The binding site on this bacterial thioesterase domain-containing protein mixes greasy side chains with charged ones. A helix near the end of the chain carries leucine and valine among glutamates, with a short strand on one side and an acidic tail beyond. A binder has to cover the nonpolar atoms while leaving the nearby charges with either water or a partner. The binder here is a nanobody, numbered sequentially along its chain rather than by an antibody scheme.

Target sequence: MRKFELKRSDFSYSYKVATRWKDMDSYGHVNNATYLTYFEDARITMIKKWKLKEKSLIVASIKVDYLAQIKHPSSLEVCAKVSRVGGSSFDVLSYIFEEGGDKPVAVSTIVVVCFDYERQRPVRVFPQILEEVKE

Starting nanobody: QVQLVESGGRLVQTGGSLRLSCAASGDTISNYVMGWFRQAPGKEREFVAAIGDRGRRTYYADSVAGRFTISRDNAKNTVALQMNSLKPEDTAIYYCAALRRSSSGELNEYWGQGTQVTVSS

The predicted pose of the binder on its target:
Amino acid sequence: MRKFELKRSDFSYSYKVATRWKDMDSYGHVNNATYLTYFEDARITMIKKWKLKEKSLIVASIKVDYLAQIKHPSSLEVCAKVSRVGGSSFDVLSYIFEEGGDKPVAVSTIVVVCFDYERQRPVRVFPQILEEVKE
Amino acid sequence: QVQLVESGGRLVQTGGSLRLSCAASGDTISNYVMGWFRQAPGKEREFVAAIGDRGRRTYYADSVAGRFTISRDNAKNTVALQMNSLKPEDTAIYYCAALRRSSSGELNEYWGQGTQVTVSS
């Protein structure tokens, strides 16, 4: 069974980012840690339209599969969607594509918890997230 | 404004099945995301299932995935929750919800009164 076969059209959101010289490590490829910032920018932009109050979400975990190396300069497209909704958490699935490429160079799943910062506890998944299933 | 009335909640034995229905009135549900939430005594209301406005996208809480199926019938203005392999921890009041953004961008939430589901051991 082949992995990571989703296409750009399977995602509800896409964020374009251009690499920078400072993104590269000493081997001349984008540092693995920098990929997390690309994923974060896309996720934050996607979620921003939900208009949640400040301090309402916490990241619980991040998994990244690095599939191909990226060299600067490169134009990237970071695609994101809600891939799972739990009782108090949801997953964001993201693929990074290079411009013109049809296979992802990296894939991420991030678990995000709906959280009450004043009470310091998880709460039910905010209804606003359910708009991501709107067709 | 859409109004939601749940029905079908009752006492069932562990391992049993139950179908909940949500009838909408006052507006069509064709432009709403629909969902089911539940609230057990002493707990906060939690997400159970959601279905997109055209019925192609569904999401389930991990605790019910593979056992529950949400469906909608826009022509009859109803949403259903088929619950199989019921467990005592599924005991709760089940609420139907409808979600839509207004033209001003404000999220409108509409909730039913709930229907009690009790799963006995």

All structures here are computer predictions, and the effect of each mutation is deduced from the predicted interface, with nothing measured. Each mutant is compared with the parent, meaning the best design up to that point.

In the starting model, the nanobody's V33, F37, F47, A50 and L99 gather around the target's L130. The CDR2 stretch from D53 to R57 hydrogen-bonds to the target's E135, largely through its own backbone, and Y59 lies across the target strand from V82 to V85. In CDR3, R101 forms a salt bridge with the target's E131, while L107 and E109 rest against the target's P127.

With E to V at position 109, the modelled interaction gets stronger. The CDR3 glutamate lies against the target's P127, whose ring offers nothing to a charge, whereas valine only grazes it. The benefit may therefore come from removing an acid from a nonpolar spot. Other contacts shift too: the nanobody's E46 gains a salt bridge with the target's R124, Y59 trades the target's S83 and R84 for E132, and L99 leaves P127. This mutant becomes the parent.

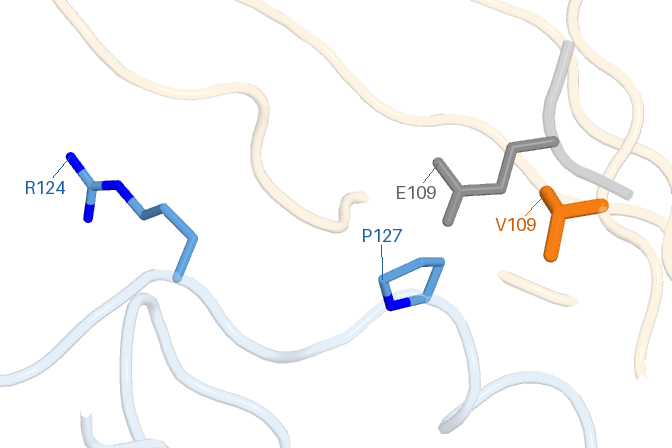
E to V at position 109 near the target's R124 and P127, with the old side chain in gray, the new one in orange and target residues in blue. Here and below, any dashes link polar atoms that lie close in one sampled model; some don't hold up in repeat predictions, and the text doesn't count them.

Combining I to T at position 51 with G to S at position 52 is predicted to destabilize the complex. Both CDR2 residues only brush the target in the parent. T51 makes no consistent contact, while S52 meets the target's V133 and E135 and hydrogen-bonds to the latter. However, the backbones of the nanobody's R54 and G55 lose their hydrogen bonds to E135. The serine may be competing with the loop for that glutamate, though the two mutations cannot be separated. The parent stays.

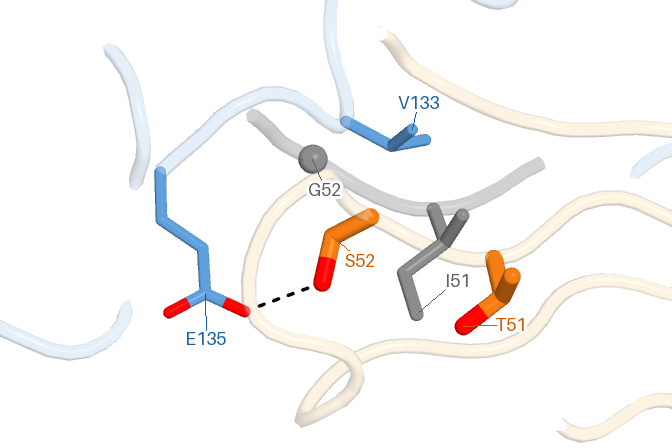
G to S at position 52 and I to T at position 51, with the target's V133 and E135.

The mutant with D to R at position 53 ranks far worse. In the parent, this CDR2 aspartate hydrogen-bonds to the backbone of the target's E135, despite sitting close to that residue's negative charge. Arginine looks like a remedy for the repulsion, yet the model can no longer place the nanobody reliably. One possible reason is that arginine cannot accept a hydrogen bond as the carboxylate does.

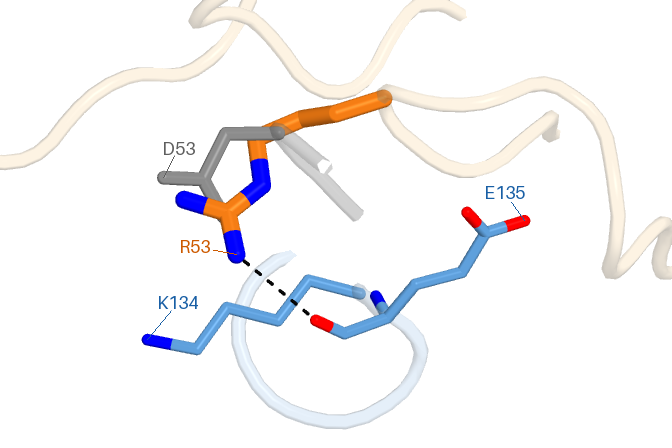
D to R at position 53, with the target's K134 and E135.

Changing D to E at position 53 leaves the predicted binding about the same. Glutamate keeps the hydrogen bond to the backbone of the target's E135, and the close approach of like charges disappears without any evident gain. Taken with the arginine result, this suggests that keeping a carboxylate matters more than relieving the repulsion. D53 is retained.

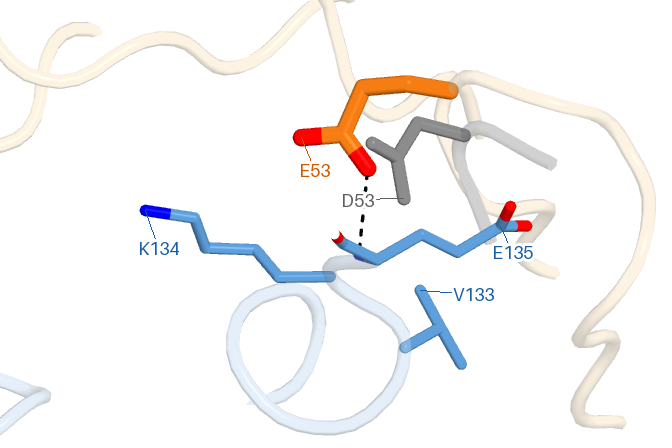
D to E at position 53, with the target's V133, K134 and E135.

A to L at position 50 is computed to be highly unfavorable. The alanine, at the start of CDR2, touches the target's V133 in the parent. Leucine could in principle cover more of that nonpolar surface, but the mutant has no dependable docked structure. Added hydrophobicity alone is evidently not enough here.

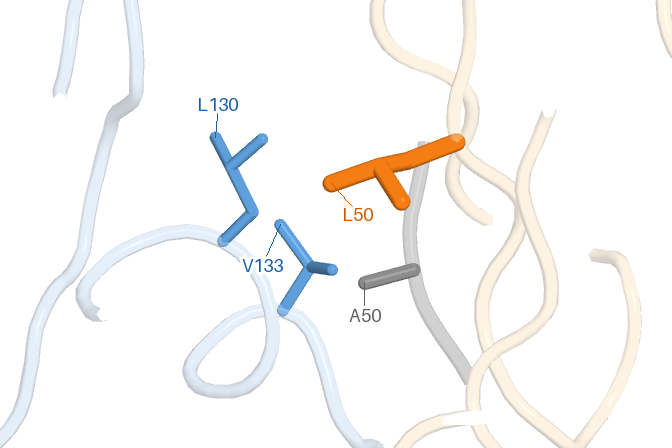
A to L at position 50, with the target's L130 and V133.

Replacing L with Y at position 99 is predicted to diminish binding sharply. This CDR3 leucine makes a simple aliphatic contact with the target's L130. With tyrosine, the placement of the nanobody becomes uncertain, perhaps because a rigid ring with a polar tip fits poorly there.

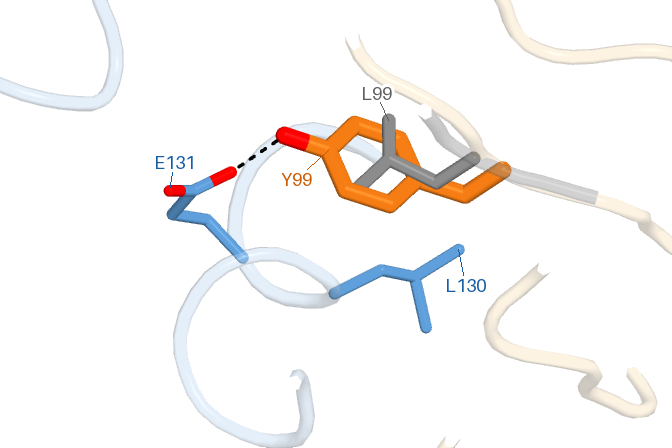
L to Y at position 99, with the target's L130 and E131.

For R to N at position 54, the modelled interaction gets much weaker. The parent's arginine lies against the target's E135 and hydrogen-bonds to it through the backbone. Asparagine could offer the same backbone bond, yet no convincing complex emerges. The long side chain, or its positive charge beside an acidic tail, may be contributing as well.

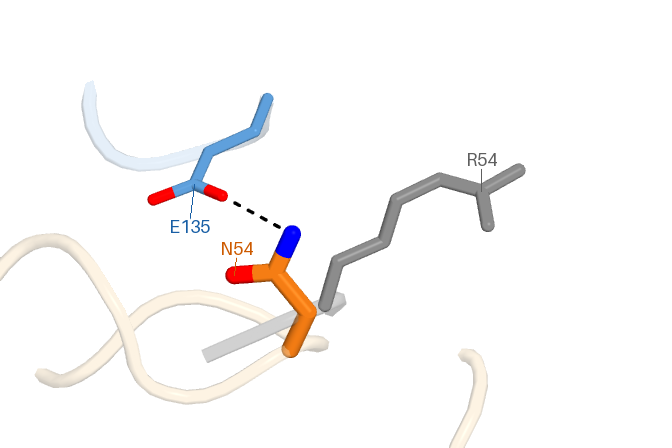
R to N at position 54, with the target's E135.

A to S at position 50 ranks far below the parent. Serine adds only a hydroxyl to the side chain that touches the target's V133, but the model fails to settle on a binding mode. Burying a polar group against a valine is a plausible cost.

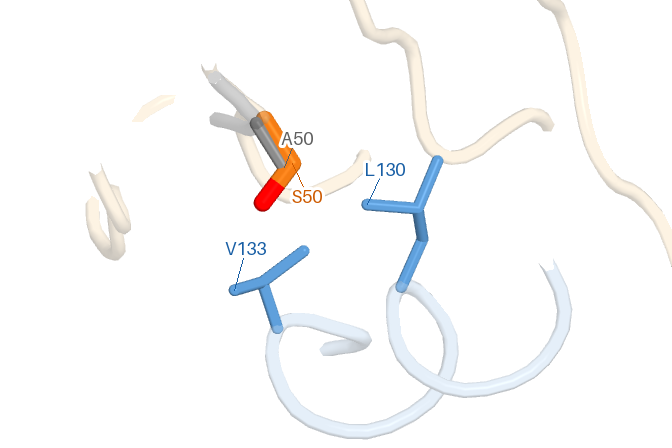
A to S at position 50, with the target's L130 and V133.

G to R at position 55 is predicted to destabilize the complex severely. The glycine hydrogen-bonds through its backbone to the target's E135, and the arginine mutant gives no trustworthy arrangement. Glycine can adopt backbone angles that strain other residues, so the CDR2 turn may depend on it more than it could profit from another positive charge.

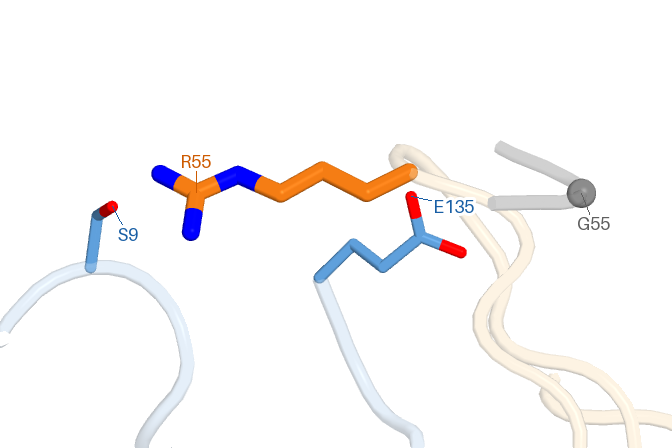
G to R at position 55, with the mutant laid onto the parent's pose near the target's S9 and E135.

The mutation R to P at position 54 is computed to be very unfavorable. The nanobody again lacks a well-defined position on the target. Proline has no backbone NH to donate to the target's E135 and restricts the loop's shape. Like asparagine, it also removes the long, charged side chain, which could account for both results.

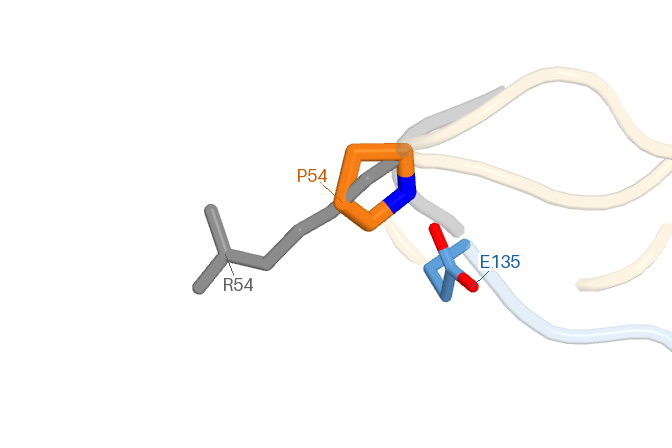
R to P at position 54, with the target's E135.

Pairing R to K at position 57 with L to F at position 99 makes the modelled interaction far weaker. In the parent, R57 touches the target's S12, V133 and E135, hydrogen-bonds to the backbone of K134, and uses its own backbone to bind E135. L99 contacts the target's L130. The mutant cannot be docked with any certainty. Lysine keeps the charge but lacks the broad guanidinium group, and phenylalanine again puts a ring at 99, so either or both could be responsible.

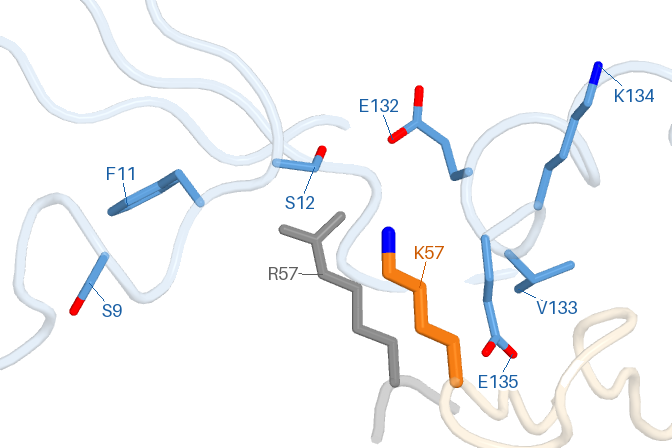
R to K at position 57, with the target's S12 and residues E132 to E135.

Introducing A to F at position 50 is predicted to diminish binding greatly. The parent's small contact with the target's V133 gives way to an unresolved binding mode. A phenyl ring may be the wrong shape for the space beside that valine.

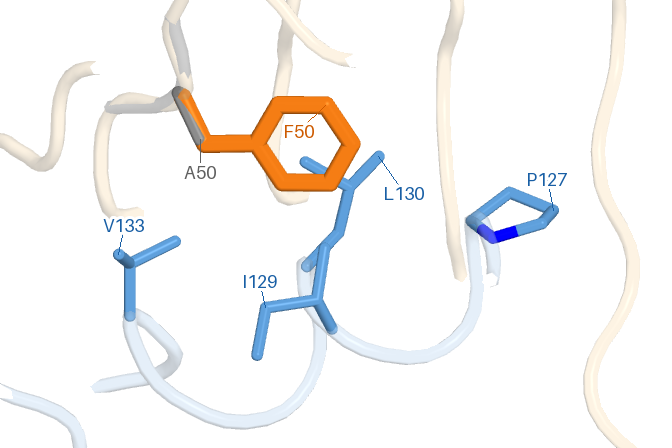
A to F at position 50, with the mutant laid onto the parent's pose near the target's P127, I129, L130 and V133.

The double mutant with G to D at position 52 and Y to R at position 59 ranks much worse. G52 sits just within reach of the target's V133 and E135. Y59 lies against the target's V82, E132 and V133 and hydrogen-bonds to the V82 backbone. No reliable complex is predicted for the mutant. Aspartate would bring a negative charge toward E135, and arginine would replace an aromatic ring beside the valines, but their separate effects are unknown.

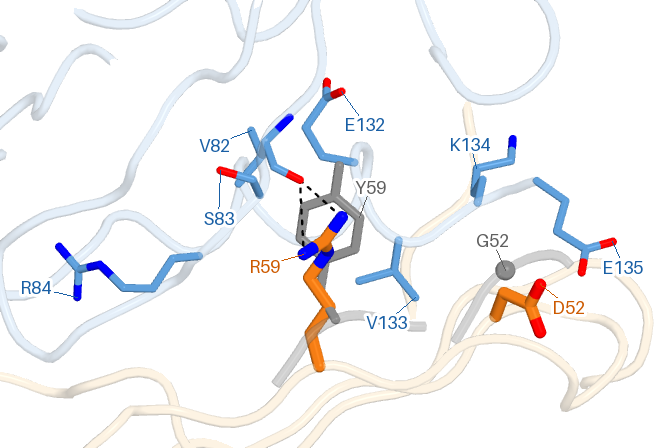
Y to R at position 59 and G to D at position 52, with the target's V82 to R84 and E132 to E135.

Together, A to I at position 50 and V to L at position 109 are predicted to boost binding. Isoleucine reaches the target's L130 as well as V133, and leucine sits firmly against the target's P127, which valine only skims. The nanobody's N31 also gains a backbone hydrogen bond to the target's K134, while Y59 moves off the target's V82. Given the leucine, serine and phenylalanine results, position 50 may be selective for shape, with a nonpolar, β-branched side chain fitting where those do not. Neither mutation is tested alone, so the gain belongs to the pair. Both are carried into the new parent.

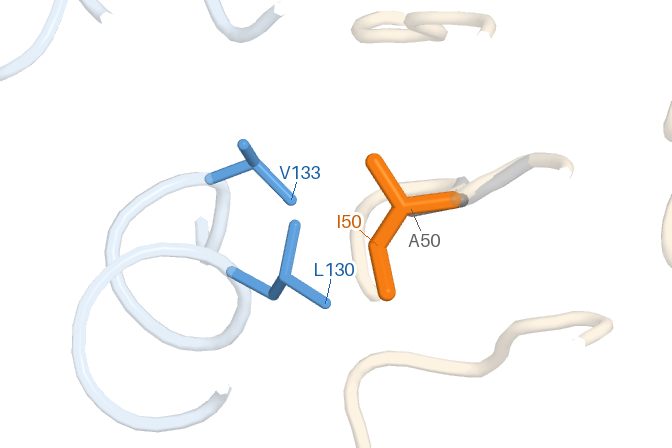
A to I at position 50, with the previous parent laid onto the mutant's pose near the target's L130 and V133.

Y to W at position 59 is predicted to stabilize the complex. In this parent, tyrosine lies along the target's S83, R84 and V85, touches V133, and hydrogen-bonds to the S83 backbone. Tryptophan gives up that bond and contacts the target's V82, V85, L130, E132 and V133. Its larger ring spans the nonpolar surface between strand and helix, which probably outweighs the lost bond. The nanobody's R57 also regains its hydrogen bond to the target's K134 backbone, although N31 loses its bond to that residue. The tryptophan is kept.

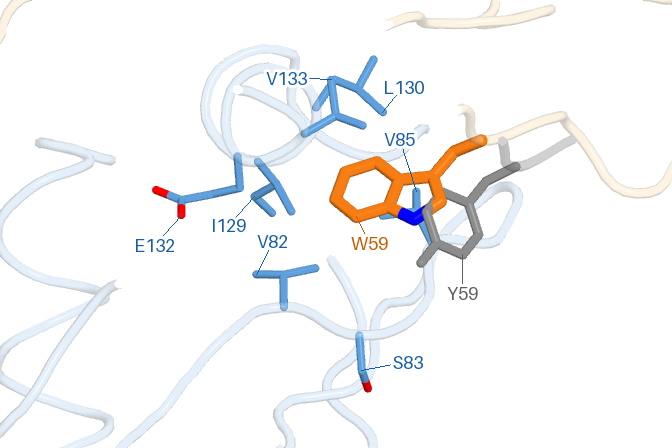
Y to W at position 59, with the target's V82, S83, V85, L130, E132 and V133.

This mutant, carrying I50, W59 and L109, is the best design overall. It ranks far better than the starting nanobody, and its interface is predicted with confidence.

Final nanobody: QVQLVESGGRLVQTGGSLRLSCAASGDTISNYVMGWFRQAPGKEREFVAIIGDRGRRTWYADSVAGRFTISRDNAKNTVALQMNSLKPEDTAIYYCAALRRSSSGELNLYWGQGTQVTVSS

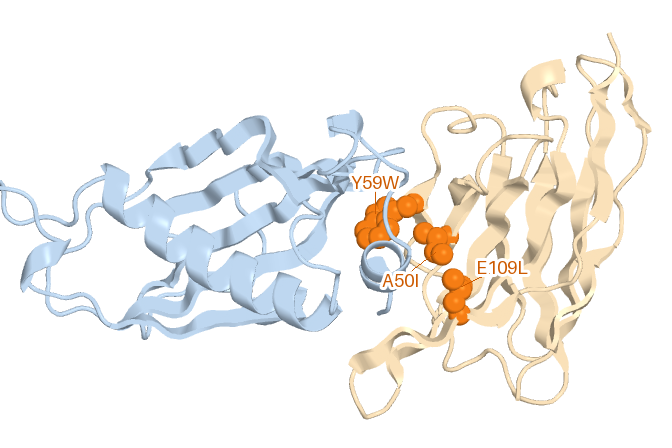
The whole final complex, with the target in pale blue, the nanobody in pale orange and the side chains that differ from the start as orange spheres.

The predictions favor a binder that covers the target's L130, V133 and neighboring strand valines with well-fitted nonpolar side chains. Here that means isoleucine at 50 and tryptophan at 59, supported by V33, F37 and F47. At the target's P127, they favor an aliphatic residue at 109 over an acid, alongside L99 and L107. Around the rim, the nanobody's E46 pairs with the target's R124, and R101 with its E131 and E132.

The target's E135 is best served in these models by an undisturbed CDR2 loop, with a carboxylate at 53, arginine at 54 and glycine at 55, and with R56 and R57 completing the grip. The predictions disfavor arginine at 53 or 55, asparagine or proline at 54, and leucine, serine or phenylalanine at 50. Aromatic rings at 99 and side chains added at 52 also look risky, although the evidence for 52 comes only from double mutants.